The target is the epsilon chain of ATP synthase from Prochlorococcus marinus. Its site is a patch of strands and adjoining loops, where exposed backbone lies beside hydrophobic side chains.

Target sequence: MSLTLRVLAPDQSVFDGTAEEVILPSTTGLIGILPGHISLVTALDIGVMRVRTNGAWNSIALMGGFAEVEADDVTVLVNGAELGDSIDATTAEAELEQAKAKVSQMEGQEPSTEKIKAQQTFNRARARVQATK

The binder is a nanobody, which starts as: QVQLVESGGGLVQAGASLRLSCAASGSIDYSRSFAFGWYRQAPGKQRELVAAIQSVNGATNYADSVKGRFTISRDRAKNMVYLQMNSLKPEDTAVYYCNFAEYTPEGTVDSWGQGTQVTVSS

A model of the two together, with the target as the first chain:
């Protein structure tokens, strides 16, 4: 038994194939999807999705969105997605360090749009680094 | 780690019911993401998922071959997971395993019980 999985960003399909198992970064926690899973619609965090194919796990960085599970069809609709294997780990780690430093510089500041953007950039950078591992 | 002990297997005639139990020991943190599952393996076949229940929202899985006949449930206070098996058929004959699957950012970490035999005679 297998799942049909599609991961769709606004301008491209990032994954379209079969999977044995999918782990989704739901806003309520990590959710494992196996064949026969009950129907589900969930919001997704900025985070890493894991996909098992042929006994091996692969990662996809997700920039937030939604997932729908129905009748072994998993559809992931996100604001952005990158296959972990397509991310340059060295560049991603440098970007994470920059984003971390920015958030740290703003610690103790009043709430602001700039502070929110810095946190979002950090979350995205962290997800990209995590996806390379 | 979580240790799992199954019980409730046996020999029954087709059409009968059985209830399998799985006692989980060790610390289980229900604020974390995990699932309890029942898998089965018949001689000469691969182990297959029968039913699962997730910590997040209590979402369930059932294999098509058992939908409407089997029900997974849990008792959080007792750290027990159950599989109610109704209208048993000879093709349900297998060793049934309890599974605990913890979901982490690095993947899934599984713990397995030793299994309990269910035999359904015609």
């Amino acid at each position: 038994m297998s799942l049909t999985l599609r991961v769709l960003a606004p301008d491209q399909s990032v994954f379209d194939g079969t999977a044995e198992e999918v782990i989704l970064p739901s806003t309520t926690g990590l959710i494992g999807i196996l064949p026969g899973h009950i129907s589900l619609v969930t919001a997704l965090d900025i985070g890493v999705m894991r996909v098992r194919t042929n006994g091996a796990w692969n990662s996809i960085a997700l920039m937030g969105g939604f997932a729908e599970v129905e009748a072994d069809d998993v559809t992931v609709l996100v604001n952005g997605a990158e296959l972990g294997d397509s991310i340059d780990a060295t560049t991603a780690e440098a970007e994470l360090e920059q984003a971390k430093a920015k958030v740290s510089q703003m610690e103790g500041q009043e709430p602001s749009t700039e502070k929110i953007k810095a946190q979002q950039t950090f979350n995205r950078a962290r997800a990209r680094v995590q996806a390379t591992k | 780690q979580v240790q799992l002990v199954e019980s409730g297997g046996g020999l029954v005639q087709a059409g009968a019911s059985l209830r399998l139990s799985c006692a989980a020991s060790g610390s289980i943190d229900y604020s974390r993401s995990f699932a309890f599952g029942w898998y089965r393996q018949a001689p000469g076949k691969q182990r297959e998922l029968v039913a699962a229940i997730q910590s997040v929202n209590g979402a369930t899985n059932y294999a098509d071959s058992v939908k409407g006949r089997f029900t997974i449930s849990r008792d959080r206070a007792k750290n027990m997971v159950y599989l109610q098996m109704n209208s048993l058929k000879p093709e349900d004959t297998a060793v049934y395993y309890c599974n605990f699957a913890e979901y982490t950012p690095e993947g899934t970490v599984d713990s397995w019980g030793q299994g309990t035999q269910v035999t359904v005679s015609s």

Numbering runs sequentially along each chain. All structures and binding outcomes here are computer predictions, not measurements.

At the start, the binder's CDR2 and nearby framework lie along the target between T28 and I38, with binder T60 and Y62 making backbone hydrogen bonds to target I38 and G36. S33 in CDR1 meets target L30, and Y103 in CDR3 covers target I23 and L30 to G32. Each candidate carries mutations made on the best binder so far, called the baseline.

What comes of E to D at position 106? This CDR3 glutamate only grazes target R50. Predicted binding is essentially unchanged, and the baseline stays. The aspartate brushes target R50 and Q130, so neither acid seems engaged enough for its length to matter.

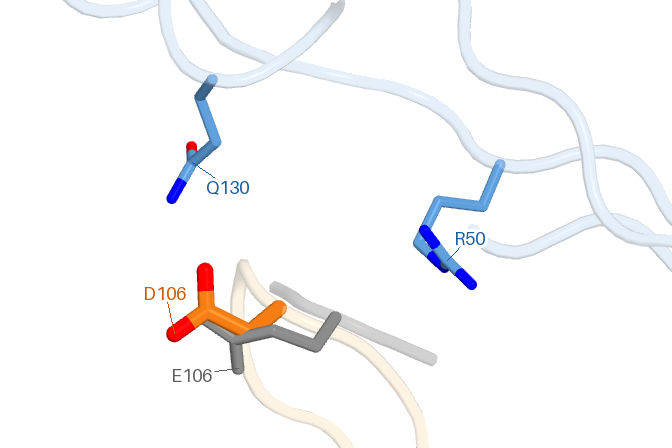
E to D at position 106 beside target R50 and Q130, with the old side chain gray, the new one orange and target residues blue. Throughout, dashed lines are the polar contacts of just the one model drawn; the description keeps to bonds found in a majority of the models.

How about A to M at position 35 with A to K at 101? These alanines, in CDR1 and CDR3, have no steady contact with the target. The candidate is a better predicted binder and becomes the baseline. M35 rests against target G32 and L34, and K101 forms a salt bridge with target E21, though binder Y103 loses target I31. Both longer side chains plausibly help by reaching unused surface, but their shares cannot be separated.

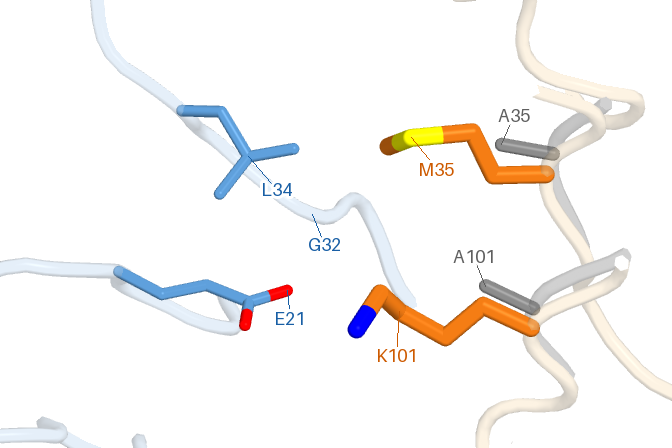
A to M at position 35 and A to K at 101, with target E21, G32 and L34.

What does M to Y at position 35 do? The methionine lies against target G32 and L34. Predicted binding is reduced, so M35 stays. Tyrosine keeps those contacts and hydrogen-bonds to the G32 backbone, but binder Q54 loses its bond to target H37. The rigid ring may fit less easily than a flexible chain.

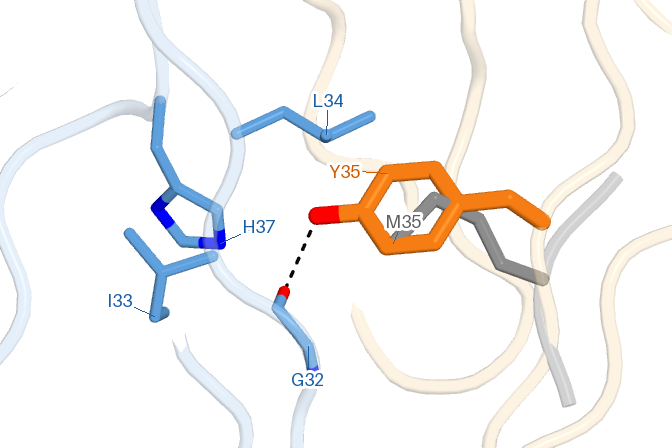
M to Y at position 35, with target G32, L34 and H37.

What if N to Y at position 61 joins K to E at 101 and T to R at 108? N61, in CDR2, hydrogen-bonds to the backbone of target L34 and P35, while K101 pairs with target E21 and T108, in CDR3, touches target W57. This is a far poorer predicted binder, with no reliable placement, and is dropped. An acid facing E21 could be repelled, although either bulkier replacement might also clash.

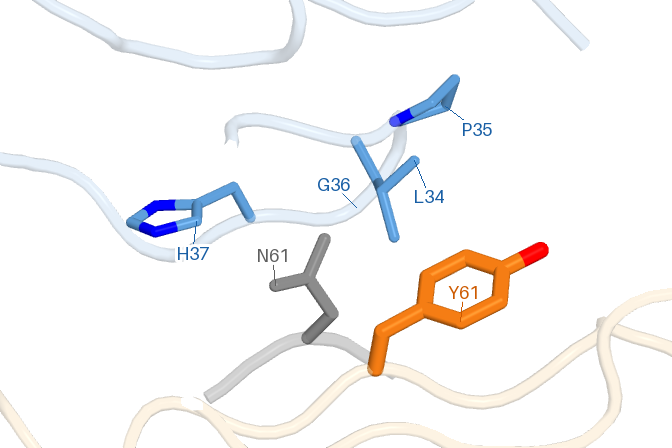
N to Y at position 61, with target L34, P35, G36 and H37.

How does M to Y at position 35 fare alongside Y to D at 103? M35 contacts target G32 and L34, and Y103 covers target I23, L30 and G32. The pair is predicted to be severely damaging and is discarded. No dependable bound structure emerges. Since Y35 alone costs less, putting a charge on the hydrophobic patch probably adds to the harm.

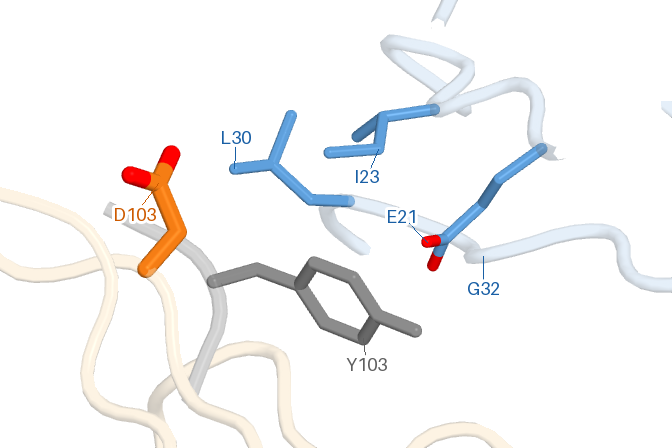
Y to D at position 103, overlaid on the baseline pose near target I23, L30 and G32.

What follows from S to D at position 33, P to S at 105 and T to Q at 108? S33 hydrogen-bonds to the backbone of target L30, the backbone of CDR3's P105 bonds to target R50 and Q130, and T108 meets target W57. Predicted binding is greatly reduced, and the baseline holds. The binder's placement becomes uncertain. A charge against backbone or a looser CDR3 could be responsible, but neither is isolated.

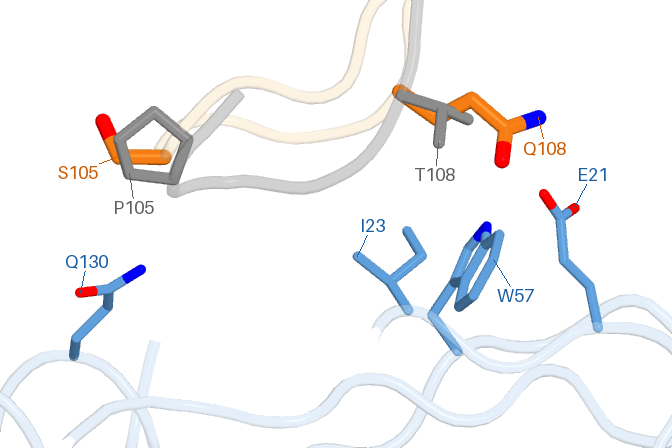
P to S at position 105 and T to Q at 108, overlaid on the baseline pose near target W57 and Q130.

And Q to Y at position 54 with P to Q at 105? Q54, in CDR2, touches target I31 and hydrogen-bonds to H37 and the G32 backbone; P105 bonds to target R50 and Q130. The candidate is expected to be a much weaker binder and is set aside. Without a trustworthy structure, crowding by the ring and loss of proline's stiffness both remain possible causes.

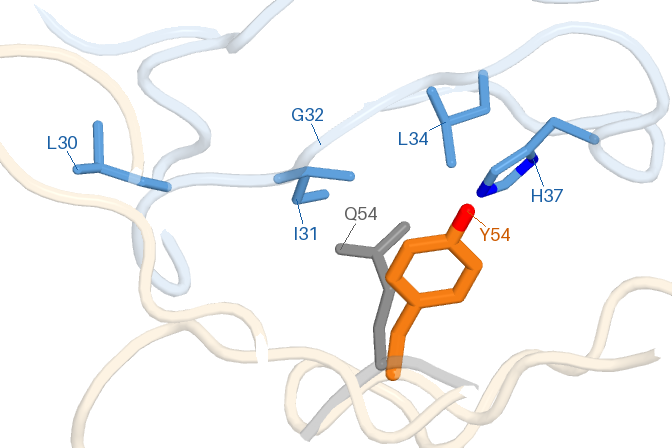
Q to Y at position 54, with target I31, G32 and H37.

What happens with Q to V at position 54, K to R at 101 and Y to M at 103? The old residues supply, respectively, hydrogen bonds to target G32 and H37, the E21 salt bridge, and cover for I23 and L30. Predicted binding is sharply reduced, and none is kept. The complex cannot be placed with confidence. Arginine preserves the charge, so the lost amide or aromatic ring seems a likelier cause.

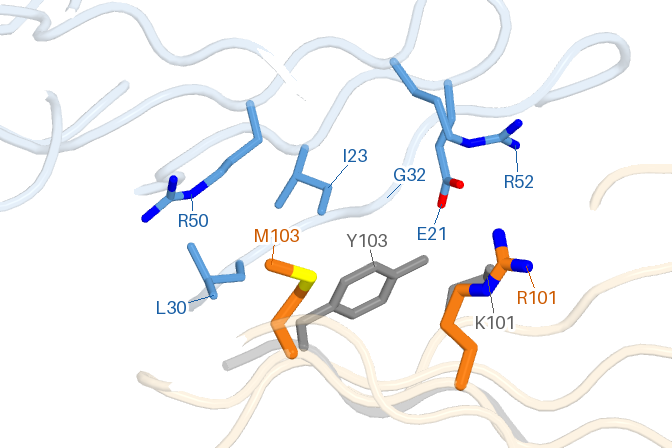
Y to M at position 103 and K to R at 101, overlaid on the baseline pose near target E21, I23 and L30.

What is the effect of N to S at position 61? The asparagine bonds to the backbone of target L34 and P35 and lies against G36 and H37. Predicted binding is improved, giving a new baseline. Serine only skims those same residues, so the contacts do not explain the gain. Perhaps a smaller side chain lets the neighbouring backbones settle together more comfortably.

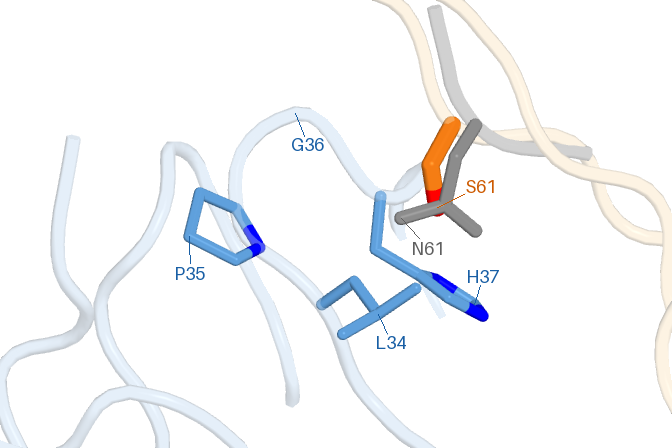
N to S at position 61, with target L34, P35, G36 and H37.

Where do Q to N at position 54, K to E at 101 and E to T at 106 lead? Q54 bonds to target G32 and H37, K101 pairs with target E21, and E106 grazes target R50 and W57. Together they make a far poorer predicted binder, which is not retained. No clear binding arrangement appears. The shorter amide may fall short of its partners, and the reversed charge may repel E21.

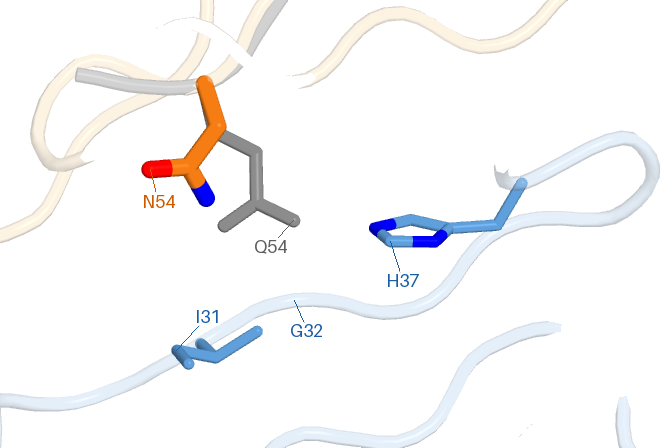
Q to N at position 54, overlaid on the baseline pose near target I31, G32 and H37.

What about S to N at position 55, E to T at 106 and G to Y at 107? S55, in CDR2, has no steady contact, while E106 and G107 lightly touch target R50 and W57, and G107 also I23. The combination is predicted to be advantageous, and all three enter the baseline. T106 settles against target Q130 and K133, Y107 just reaches R50, and N55 stays free. Binder P105 gains target L30 but loses its bond to R50, binder T108 trades W57 for a hydrogen bond to R50, and binder Q54 loses its H37 bond. A reseated CDR3 may explain the gain, though no single mutation can be credited.

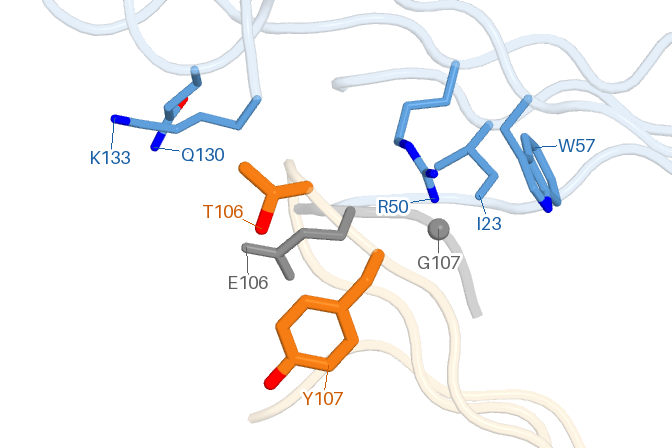
E to T at position 106 and G to Y at 107, with target R50, Q130 and K133.

How do A to G at position 59, T to I at 60 and D to E at 110 perform? In CDR2, A59 brushes target H37 and I38, and T60 pairs with the I38 backbone; D110 in CDR3 has no steady partner. They are predicted to be tolerated, without displacing the baseline. I60 keeps the backbone bond, which needs no particular side chain, and G59 and E110 remain peripheral. Binder Q54 fits less closely against target G32, at no apparent cost.

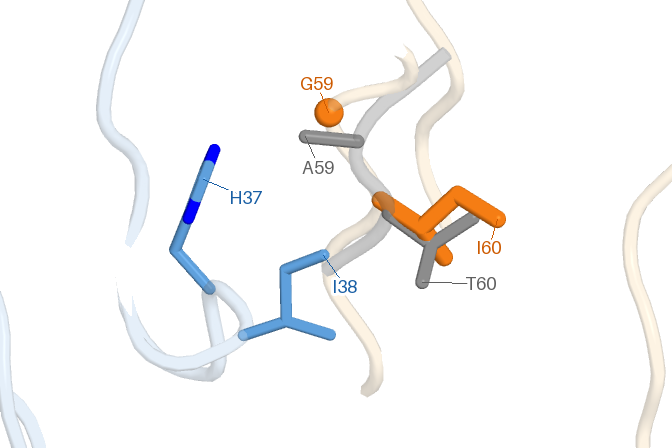
T to I at position 60 and A to G at 59, with target H37 and I38.

What does Q to T at position 54 bring? The glutamine lies over target I31 and G32 and bonds to the G32 backbone. This mutation alone is predicted to be highly damaging, so Q54 stays. No reliable complex results. A short, branched side chain probably cannot span the gap, and every other candidate lacking this glutamine also fares badly.

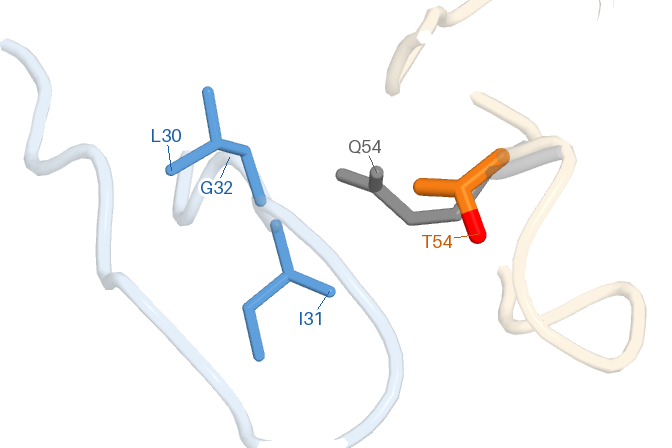
Q to T at position 54, overlaid on the baseline pose near target L30, I31 and G32.

What if T to I at position 60 accompanies S to N at 61? T60 pairs with the backbone of target I38, and S61 now rests on target H37. The candidate is expected to be a weaker binder and is dropped. N61 regains its bonds to target L34 and P35, but the backbone bonds from binder positions 60 and 62 vanish. Binder Q54 also leaves target I31, and P105 leaves target L30. The earlier candidates point to asparagine, which may pry the backbones apart here.

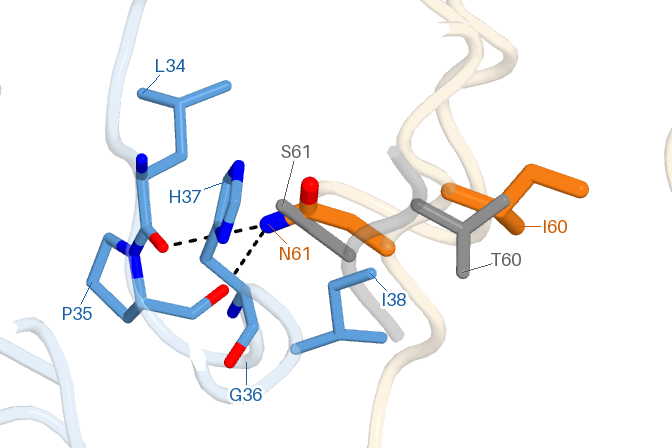
S to N at position 61 and T to I at 60, with target L34 through I38.

How does N to L at position 57 combine with T to I at 60 and D to E at 110? N57, in CDR2, skims target I31 and L40, T60 bonds to target I38, and D110 is unengaged. Predicted binding is about the same, and the baseline stands. L57 meets target T28, I60 keeps the backbone bond, and the backbone of binder Y107 bonds to target R50, while Q54 loosens against target G32. These shifts may offset one another.

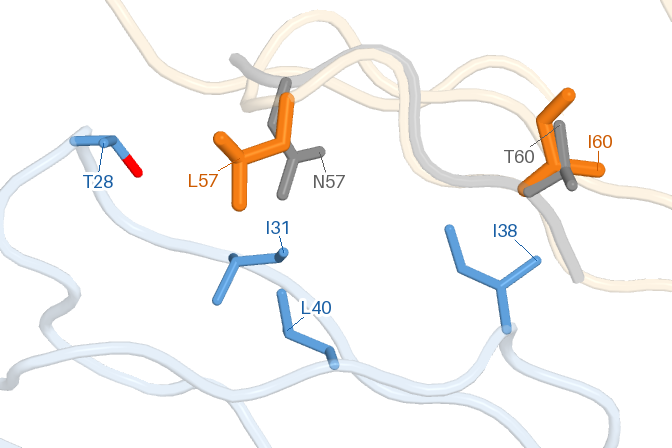
T to I at position 60 and N to L at 57, with target T28, I31, I38 and L40.

And N to L at position 57 by itself? The asparagine has only glancing contact with target I31 and L40. The mutation is predicted to be tolerated but brings no clear gain, so it is not adopted. Leucine again reaches target T28, and binder Q54 recovers its bond to target H37 while losing close packing with G32. Extra hydrophobic contact here seems to add little.

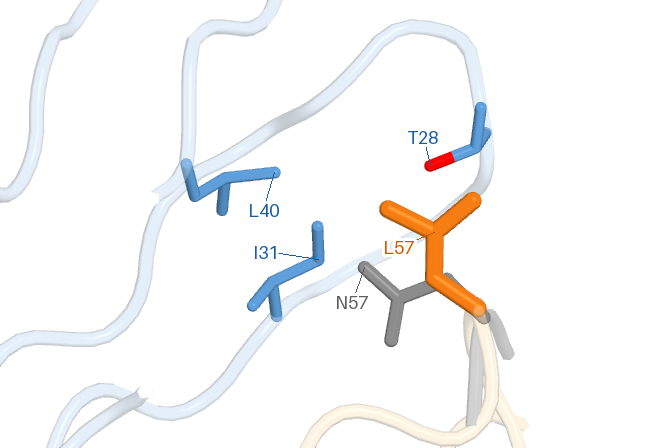
N to L at position 57, with target T28, I31 and L40.

The best design carries M35, N55, S61, K101, T106 and Y107. It is a far better predicted binder than the start, and its interface is modelled with confidence.

Its sequence is: QVQLVESGGGLVQAGASLRLSCAASGSIDYSRSFMFGWYRQAPGKQRELVAAIQNVNGATSYADSVKGRFTISRDRAKNMVYLQMNSLKPEDTAVYYCNFKEYTPTYTVDSWGQGTQVTVSS

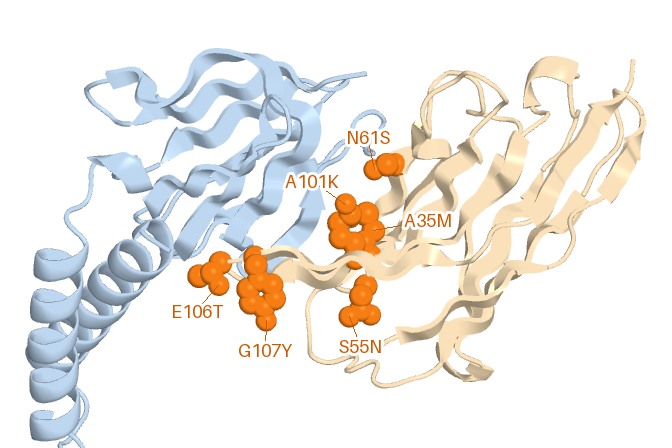
The whole final complex, with the target pale blue, the binder pale orange and side chains that differ from the start as orange spheres.

The predictions favor a binder that hydrogen-bonds to the target's exposed backbone between L30 and I38 while covering the hydrophobic surface alongside. Glutamine at binder position 54, long enough to reach target G32, is the clearest requirement. Binder S33 bonds to target L30, and the backbones of positions 60 and 62 pair with target I38 and G36, with a small serine preferred between them. Flexible methionine at 35 and aromatic tyrosine at 103 supply the cover, joined by binder L49 and V56.

In CDR3, the favored design offers a positive charge at 101 to target E21, proline at 105 against target L30 and Q130, threonine at 106 against Q130 and K133, and threonine at 108 bonded to R50, although the evidence for these comes from combined mutations. Positions 57, 59 and 110 accept the changes tried, as does 60 when serine follows it.

The predictions argue against replacing Q54, putting tyrosine at 35 or restoring asparagine at 61, and less directly against acids at 33, 101 and 103. At both 35 and 61, the residue that makes additional hydrogen bonds gives the poorer predicted binder, so a new bond is best judged together with what happens to its neighbours.